# Mutational analysis of a nanobody against an archaeal nucleotidyltransferase domain-containing protein

The starting design is a nanobody that sits across a helix and a neighboring strand of an archaeal nucleotidyltransferase domain-containing protein. All structures and binding effects are computed; none is measured.

Target: MSEKIKEVILDTARKYNVEVEKIILFGSRAKGDHKKGSDWDIMVVTKNEIRNEDEDKFWMEIDKKLVELGIIPELIVVPKEIFEKHKRPAYVFYYAEKEGTVLYQD

Starting nanobody: EVQLVESGGGLVQPGGSLRLSCVGSGRNVNNYYFGWYRQAPGQEPEFLARIGREGYTLYADSVKGRFTISRDLAKSTVYLQMDYLKPEDTAVYYCNAFDRRYGERAWGQGTQVTVSS

Predicted complex (target, then binder):
Amino acid sequence: MSEKIKEVILDTARKYNVEVEKIILFGSRAKGDHKKGSDWDIMVVTKNEIRNEDEDKFWMEIDKKLVELGIIPELIVVPKEIFEKHKRPAYVFYYAEKEGTVLYQD
Amino acid sequence: EVQLVESGGGLVQPGGSLRLSCVGSGRNVNNYYFGWYRQAPGQEPEFLARIGREGYTLYADSVKGRFTISRDLAKSTVYLQMDYLKPEDTAVYYCNAFDRRYGERAWGQGTQVTVSS
């Protein structure tokens, strides 16, 4: 499943000319303590901001394709600049990096 | 921070309809993606539907064709129209808001839906 998640994200990124820095699986799925039917917490860190007109389309295409694979994602797509600036306990980025499993790193 | 208040739950007979409302307030609430979940006693929460900004919707297979999610940006309100209700739809229904960029989430306190003859 993790390889399929990575493939969907990277293929979609190629389609929209989005450069992906990192893909992180986090939350209960990453820690192995998930319950049946739990959502998949997924973070996509992009190298740069996505074009405004493509941002929702990029997110929606990944969401739809992952649901077609039989999972309900909680998908976060964030530029590296914002991710790095907000890595502290008030933000999800801190916990994703601290507790998450890296599926892809450029 | 976003706050959510659900309403519209109640008692309904099998085959009936209900419309749930979720009123959101807070900074940039209209930029959030919204969803509906439900939880019956002793069960895990079940995803039902999600709505994005520009008409994007997604439904769980269990409710596809019976439930419709919609939103009114002017009122900062998201709706769940539930048709052809069955006893197994009995649960507390929760509205959820999700910021796709920062991952911030908000949950309402829930509204009870009971489908019984």

Numbering is sequential along each chain, and residues belong to the nanobody unless marked as the target's. CDR1 and CDR2 face the helix carrying target D56, W59, M60 and D63, while CDR3 follows the strand from target E74 to V77. Each trial modifies the parent, the best design so far.

## Trial 1: L58A+F98H+R100N

L58A+F98H+R100N likely makes the nanobody a looser binder than the parent. A58 is too short to reach target V67, and N100 replaces salt bridges to target E55 and D56 with hydrogen bonding to E55. New hydrogen bonds from H98 to target W59 and the L75 backbone apparently do not compensate.

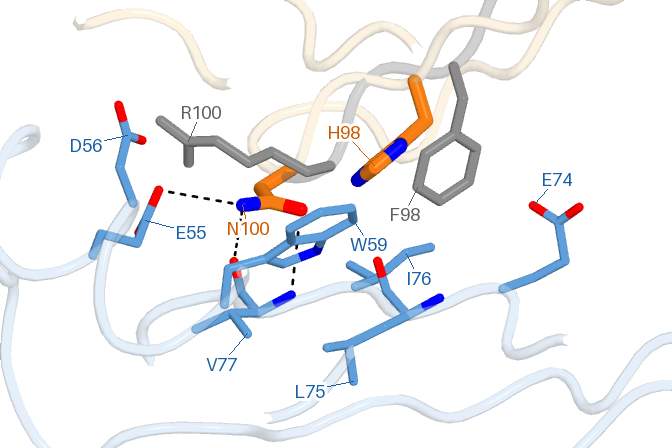
R100N and F98H near target E55, W59 and V77, with old side chains gray, new ones orange and target residues blue. These views use one predicted model apiece and draw its polar contacts as dashes; the description keeps to bonds found in a majority of the models.

## Trial 2: R50A+R53Y

With R50A+R53Y, the modelled hold on the target loosens greatly. A50 gives up the salt bridge to target D63 and contact with W59. Y53 hydrogen-bonds to target N52 but loses the salt bridge to D56, and the pose shifts. Removing both positive charges plausibly suits this acidic helix poorly.

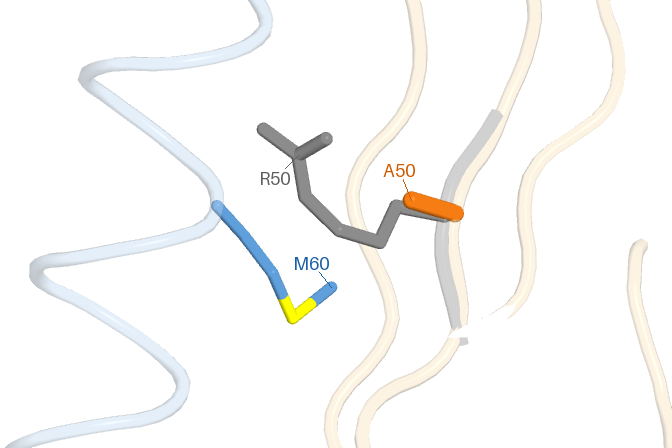
R50A near target M60, with the old binder laid onto the new pose.

## Trial 3: Y33M+R53N

Y33M+R53N is predicted to leave binding about unchanged, and the parent stays. M33 still rests against target W59 but lacks tyrosine's hydrogen bond to target D56, which N53 now engages through a hydrogen bond instead of a salt bridge. Neither original interaction appears indispensable.

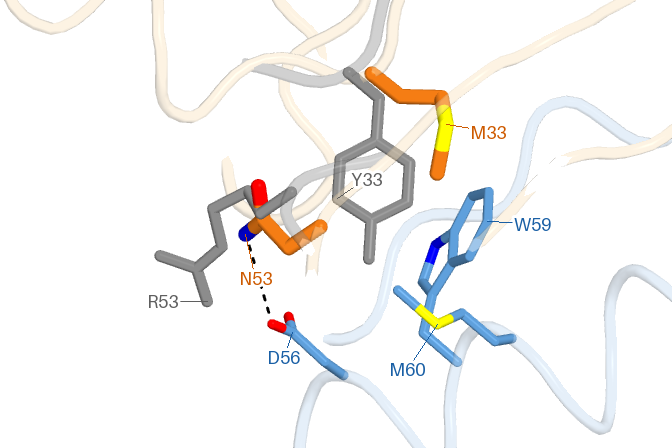
Y33M and R53N beside target D56, W59 and M60.

## Trial 4: Y33L+L58I

Y33L+L58I weakens computed binding. L33 contacts target W59 and M60, and I58 contacts target K64 and V67. Both the position 33 hydrogen bond and the R53 salt bridge to target D56 disappear, which may matter because nothing replaces them here.

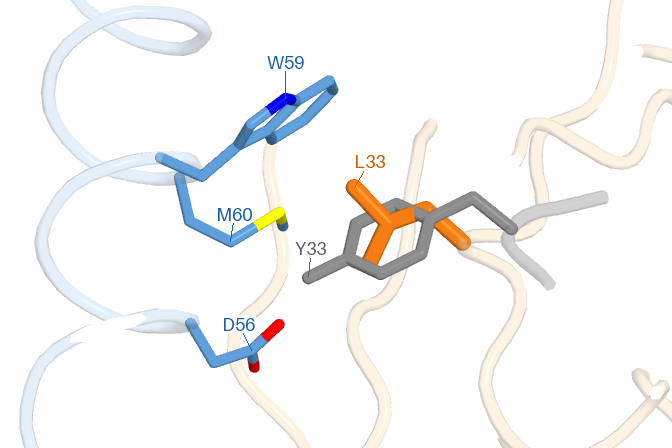
Y33L beside target D56, W59 and M60.

## Trial 5: R101W+G103L+R105E

R101W+G103L+R105E is expected to weaken binding. W101 and L103 add nonpolar contact around target I82, but the pose shifts and salt bridges from positions 101 and 105 vanish. Where R105 paired with target D41 and E74, E105 brings a negative charge near E74, probably causing repulsion.

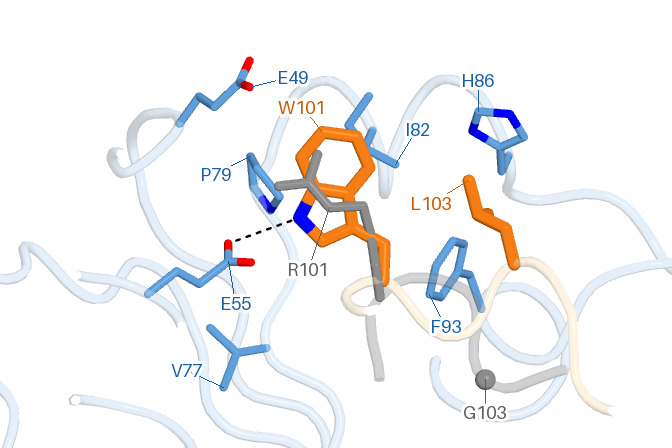
R101W and G103L near target E49, E55, I82 and F93.

## Trial 6: R53S+F98V+R101N

R53S+F98V+R101N likely yields a much looser binder. S53 and N101 surrender salt bridges to target D56 and to target E49 and E55, respectively, while V98 only grazes target W59 and L75. Shortening all three side chains seems to remove contacts without supplying replacements.

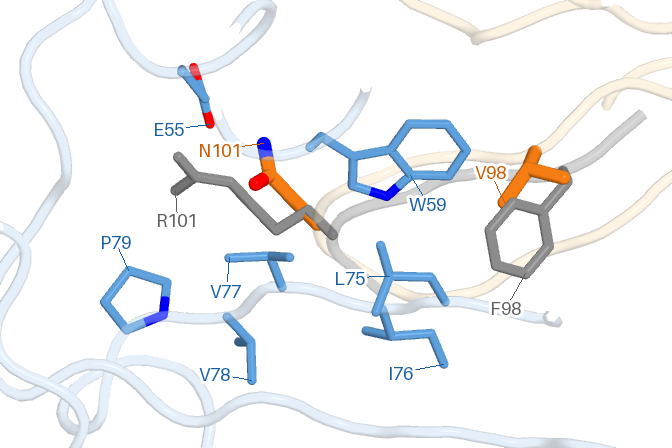
R101N and F98V near target E55, W59 and L75.

## Trial 7: Y56F+F98W

With Y56F+F98W present, the predicted grip loosens. Lacking a hydroxyl, F56 cannot hydrogen-bond to target D63 and lies toward target D56 and K57. W98 meets target E74 instead of W59 and L75, suggesting that the larger ring fits this space poorly.

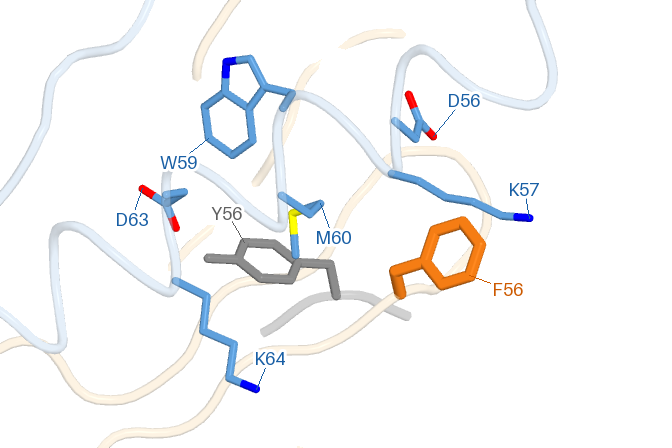
Y56F near target D56, K57, M60 and D63.

## Trial 8: Y33D+L58I+R105W

Y33D+L58I+R105W is predicted to weaken binding sharply. No reliable pose emerges, so new contacts are unknown. The changes put a carboxylate where Y33 met target D56 and W59 and remove the charge paired with target D41 and E74; either could contribute.

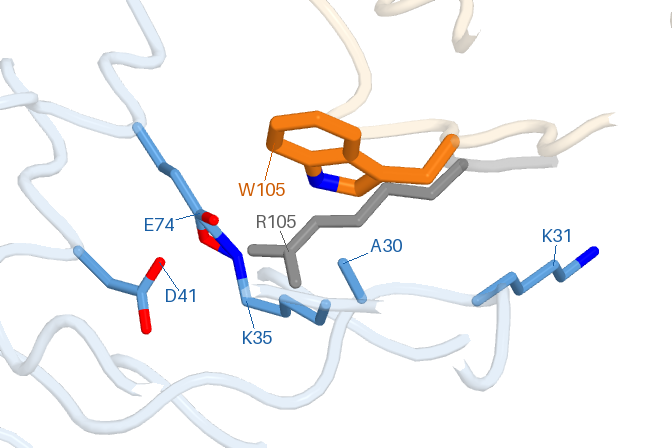
R105W near target K35, D41 and E74.

## Trial 9: Y33E+R53F+L58I

Y33E+R53F+L58I greatly weakens modelled binding. The nanobody again cannot be placed with confidence. Adding an acid at position 33 while removing the charge of R53 may make the surface facing target D56 too negative.

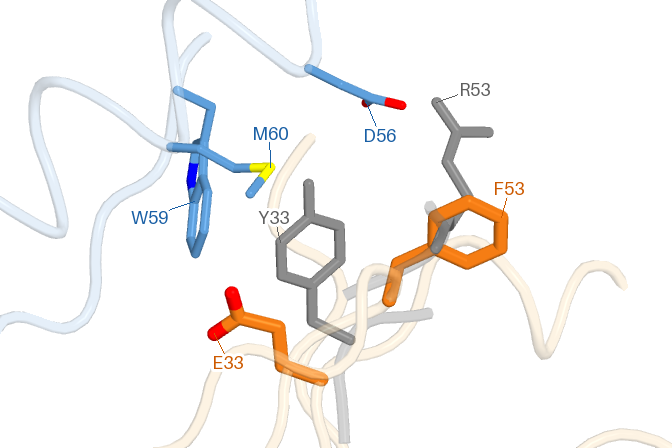
Y33E and R53F near target D56, W59 and M60.

## Trial 10: L58F+R100Q

L58F+R100Q is expected to improve binding, and this variant becomes the parent. F58 trades target V67 for broader contact with target M60, D63 and K64. Q100 forfeits arginine's salt bridges but hydrogen-bonds to target E55, retaining contact with W59 and backbone pairing with V77. Its extra length may explain why it reaches target W59 where asparagine did not.

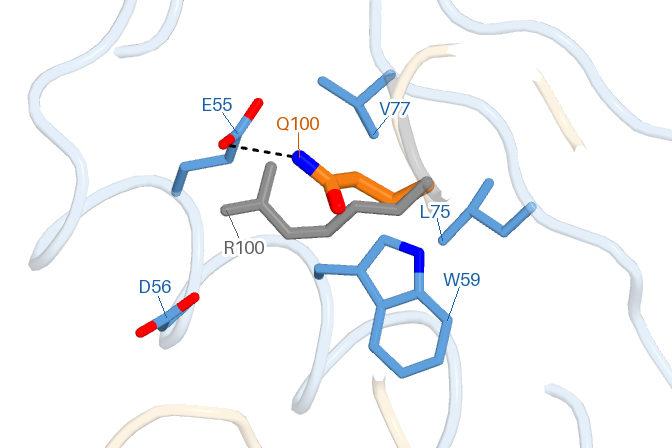
R100Q beside target E55, D56, W59 and V77.

## Trial 11: Y33F+G52S+F98I

Y33F+G52S+F98I likely makes a tighter binder, and all three mutations are carried forward. F33 keeps a ring against target W59 and M60 but loses the hydrogen bond to target D56. S52 supplies one where glycine had no side chain, plausibly taking over that role. I98 remains against target W59 and E74, though it leaves L75.

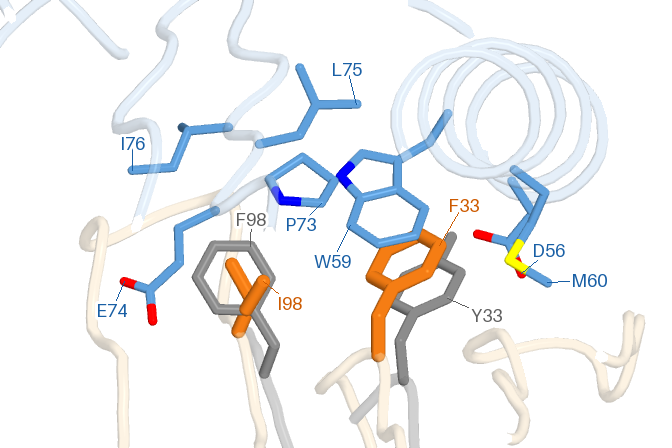
F98I and Y33F near target D56, W59, M60 and E74.

## Trial 12: Y56D+Q100R+R105K

With Y56D+Q100R+R105K, the computed hold loosens. The aspartate loses tyrosine's contacts with target E53, D56 and K57, and S52 no longer bonds to target D56. K105 keeps the salt bridge to target D41 but not to E74. R100 regains its salt bridges, apparently without offsetting these losses.

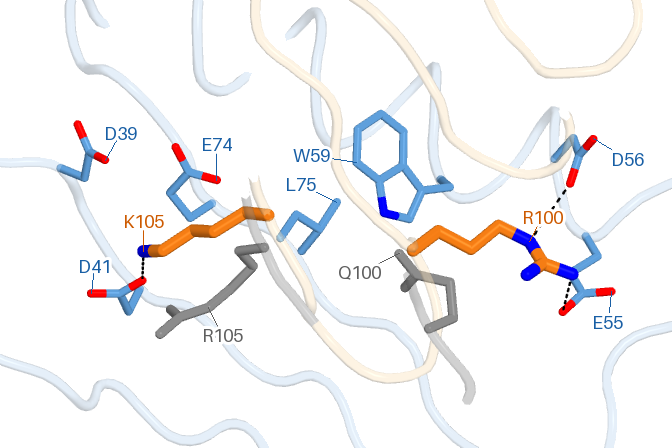
Q100R and R105K near target D41, E55, D56 and E74.

## Trial 13: R50Y+Y102W+R105L

R50Y+Y102W+R105L is predicted to impair binding severely. No dependable pose is found. Losing the arginines that paired with target D63, D41 and E74 is a plausible cause, while the effect of enlarging the ring beside target H86 and Y91 cannot be separated.

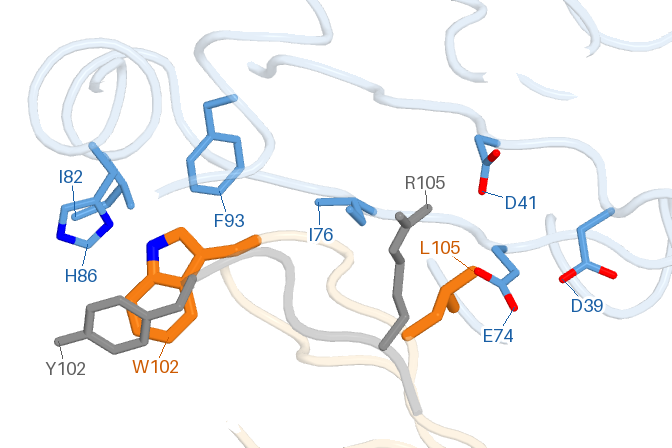
Y102W and R105L near target D41, E74 and H86, with the variant laid onto the earlier design's pose.

## Trial 14: E54K+R101S+Y102W

E54K+R101S+Y102W strengthens predicted binding, giving a new parent. K54 removes a like-charge pairing with target D56 and hydrogen-bonds to the target N52 backbone. S101 drops the salt bridge to target E49 but keeps its backbone bond to H86, and W102 preserves contact with target H86 and Y91. Relieved repulsion may explain the gain, although no mutation is isolated.

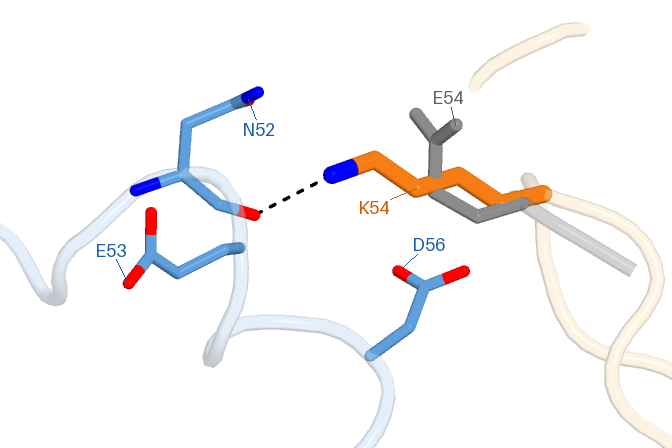
E54K beside target N52, E53 and D56.

## Trial 15: F33N+N96V+R105Y

F33N+N96V+R105Y is expected to weaken binding substantially. The resulting pose is too uncertain to interpret. N96 had little target contact, so losing the F33 ring against target W59 and M60, or the R105 charge beside target D41 and E74, seems the likelier cause.

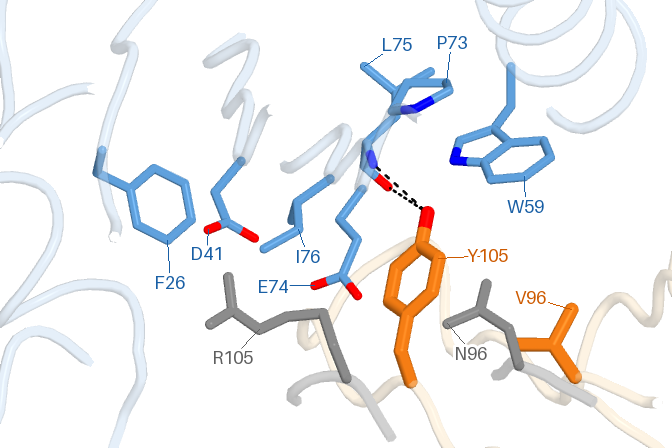
R105Y and N96V near target F26, D41 and E74.

## Trial 16: K54S+F58R+R105V

K54S+F58R+R105V likely produces a far looser binder. V105 still touches target E74 but loses contact with F26 and the salt bridges to D41 and E74. R58 leaves target M60, and Q100 leaves target W59. New bonds from S54 to target D56 and from R58 to target D63 seem insufficient compensation.

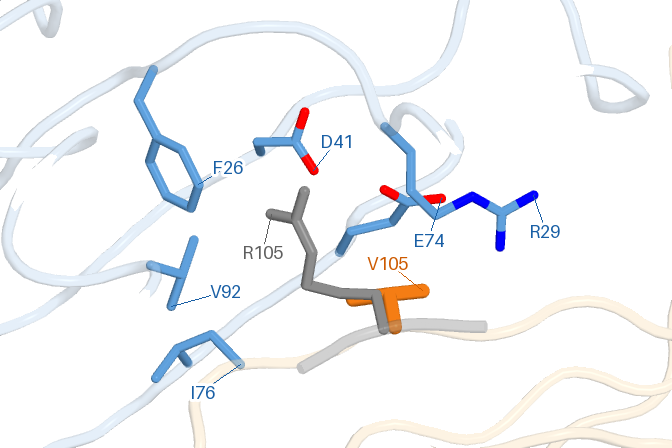
R105V near target F26, D41 and E74.

## Final design

The best design is that of trial 14, carrying Y33F+G52S+E54K+L58F+F98I+R100Q+R101S+Y102W. It has a confidently modelled interface and is predicted to bind far better than the start.

Final nanobody: EVQLVESGGGLVQPGGSLRLSCVGSGRNVNNYFFGWYRQAPGQEPEFLARISRKGYTFYADSVKGRFTISRDLAKSTVYLQMDYLKPEDTAVYYCNAIDQSWGERAWGQGTQVTVSS

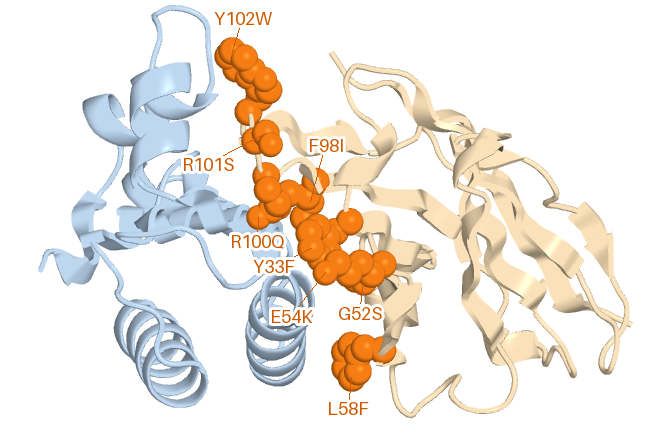
The final complex, with the target pale blue, the nanobody pale orange and side chains that differ from the start as orange spheres.

## What the target wants

The predictions favor nonpolar coverage of target W59 and M60, supplied by F33, F58 and I98, surrounded by partners for the target's acids. R50 pairs with target D63, R105 with target D41 and E74, and S52, R53 and K54 gather around target D56. Y56 lies against the same helix. In CDR3, neutral Q100 hydrogen-bonds to target W59 and the strand backbone, while an aromatic at 102 covers target H86 and Y91. Arginine appears dispensable at 100 and 101.

Because mutations came in groups, individual preferences remain inferences. The predictions argue against acids at 33, 54, 56 and 105, against small polar residues at 33, and against leaving target D56 without a side-chain partner. Above all, they favor retaining R50 and R105, since every variant replacing either is predicted to bind worse.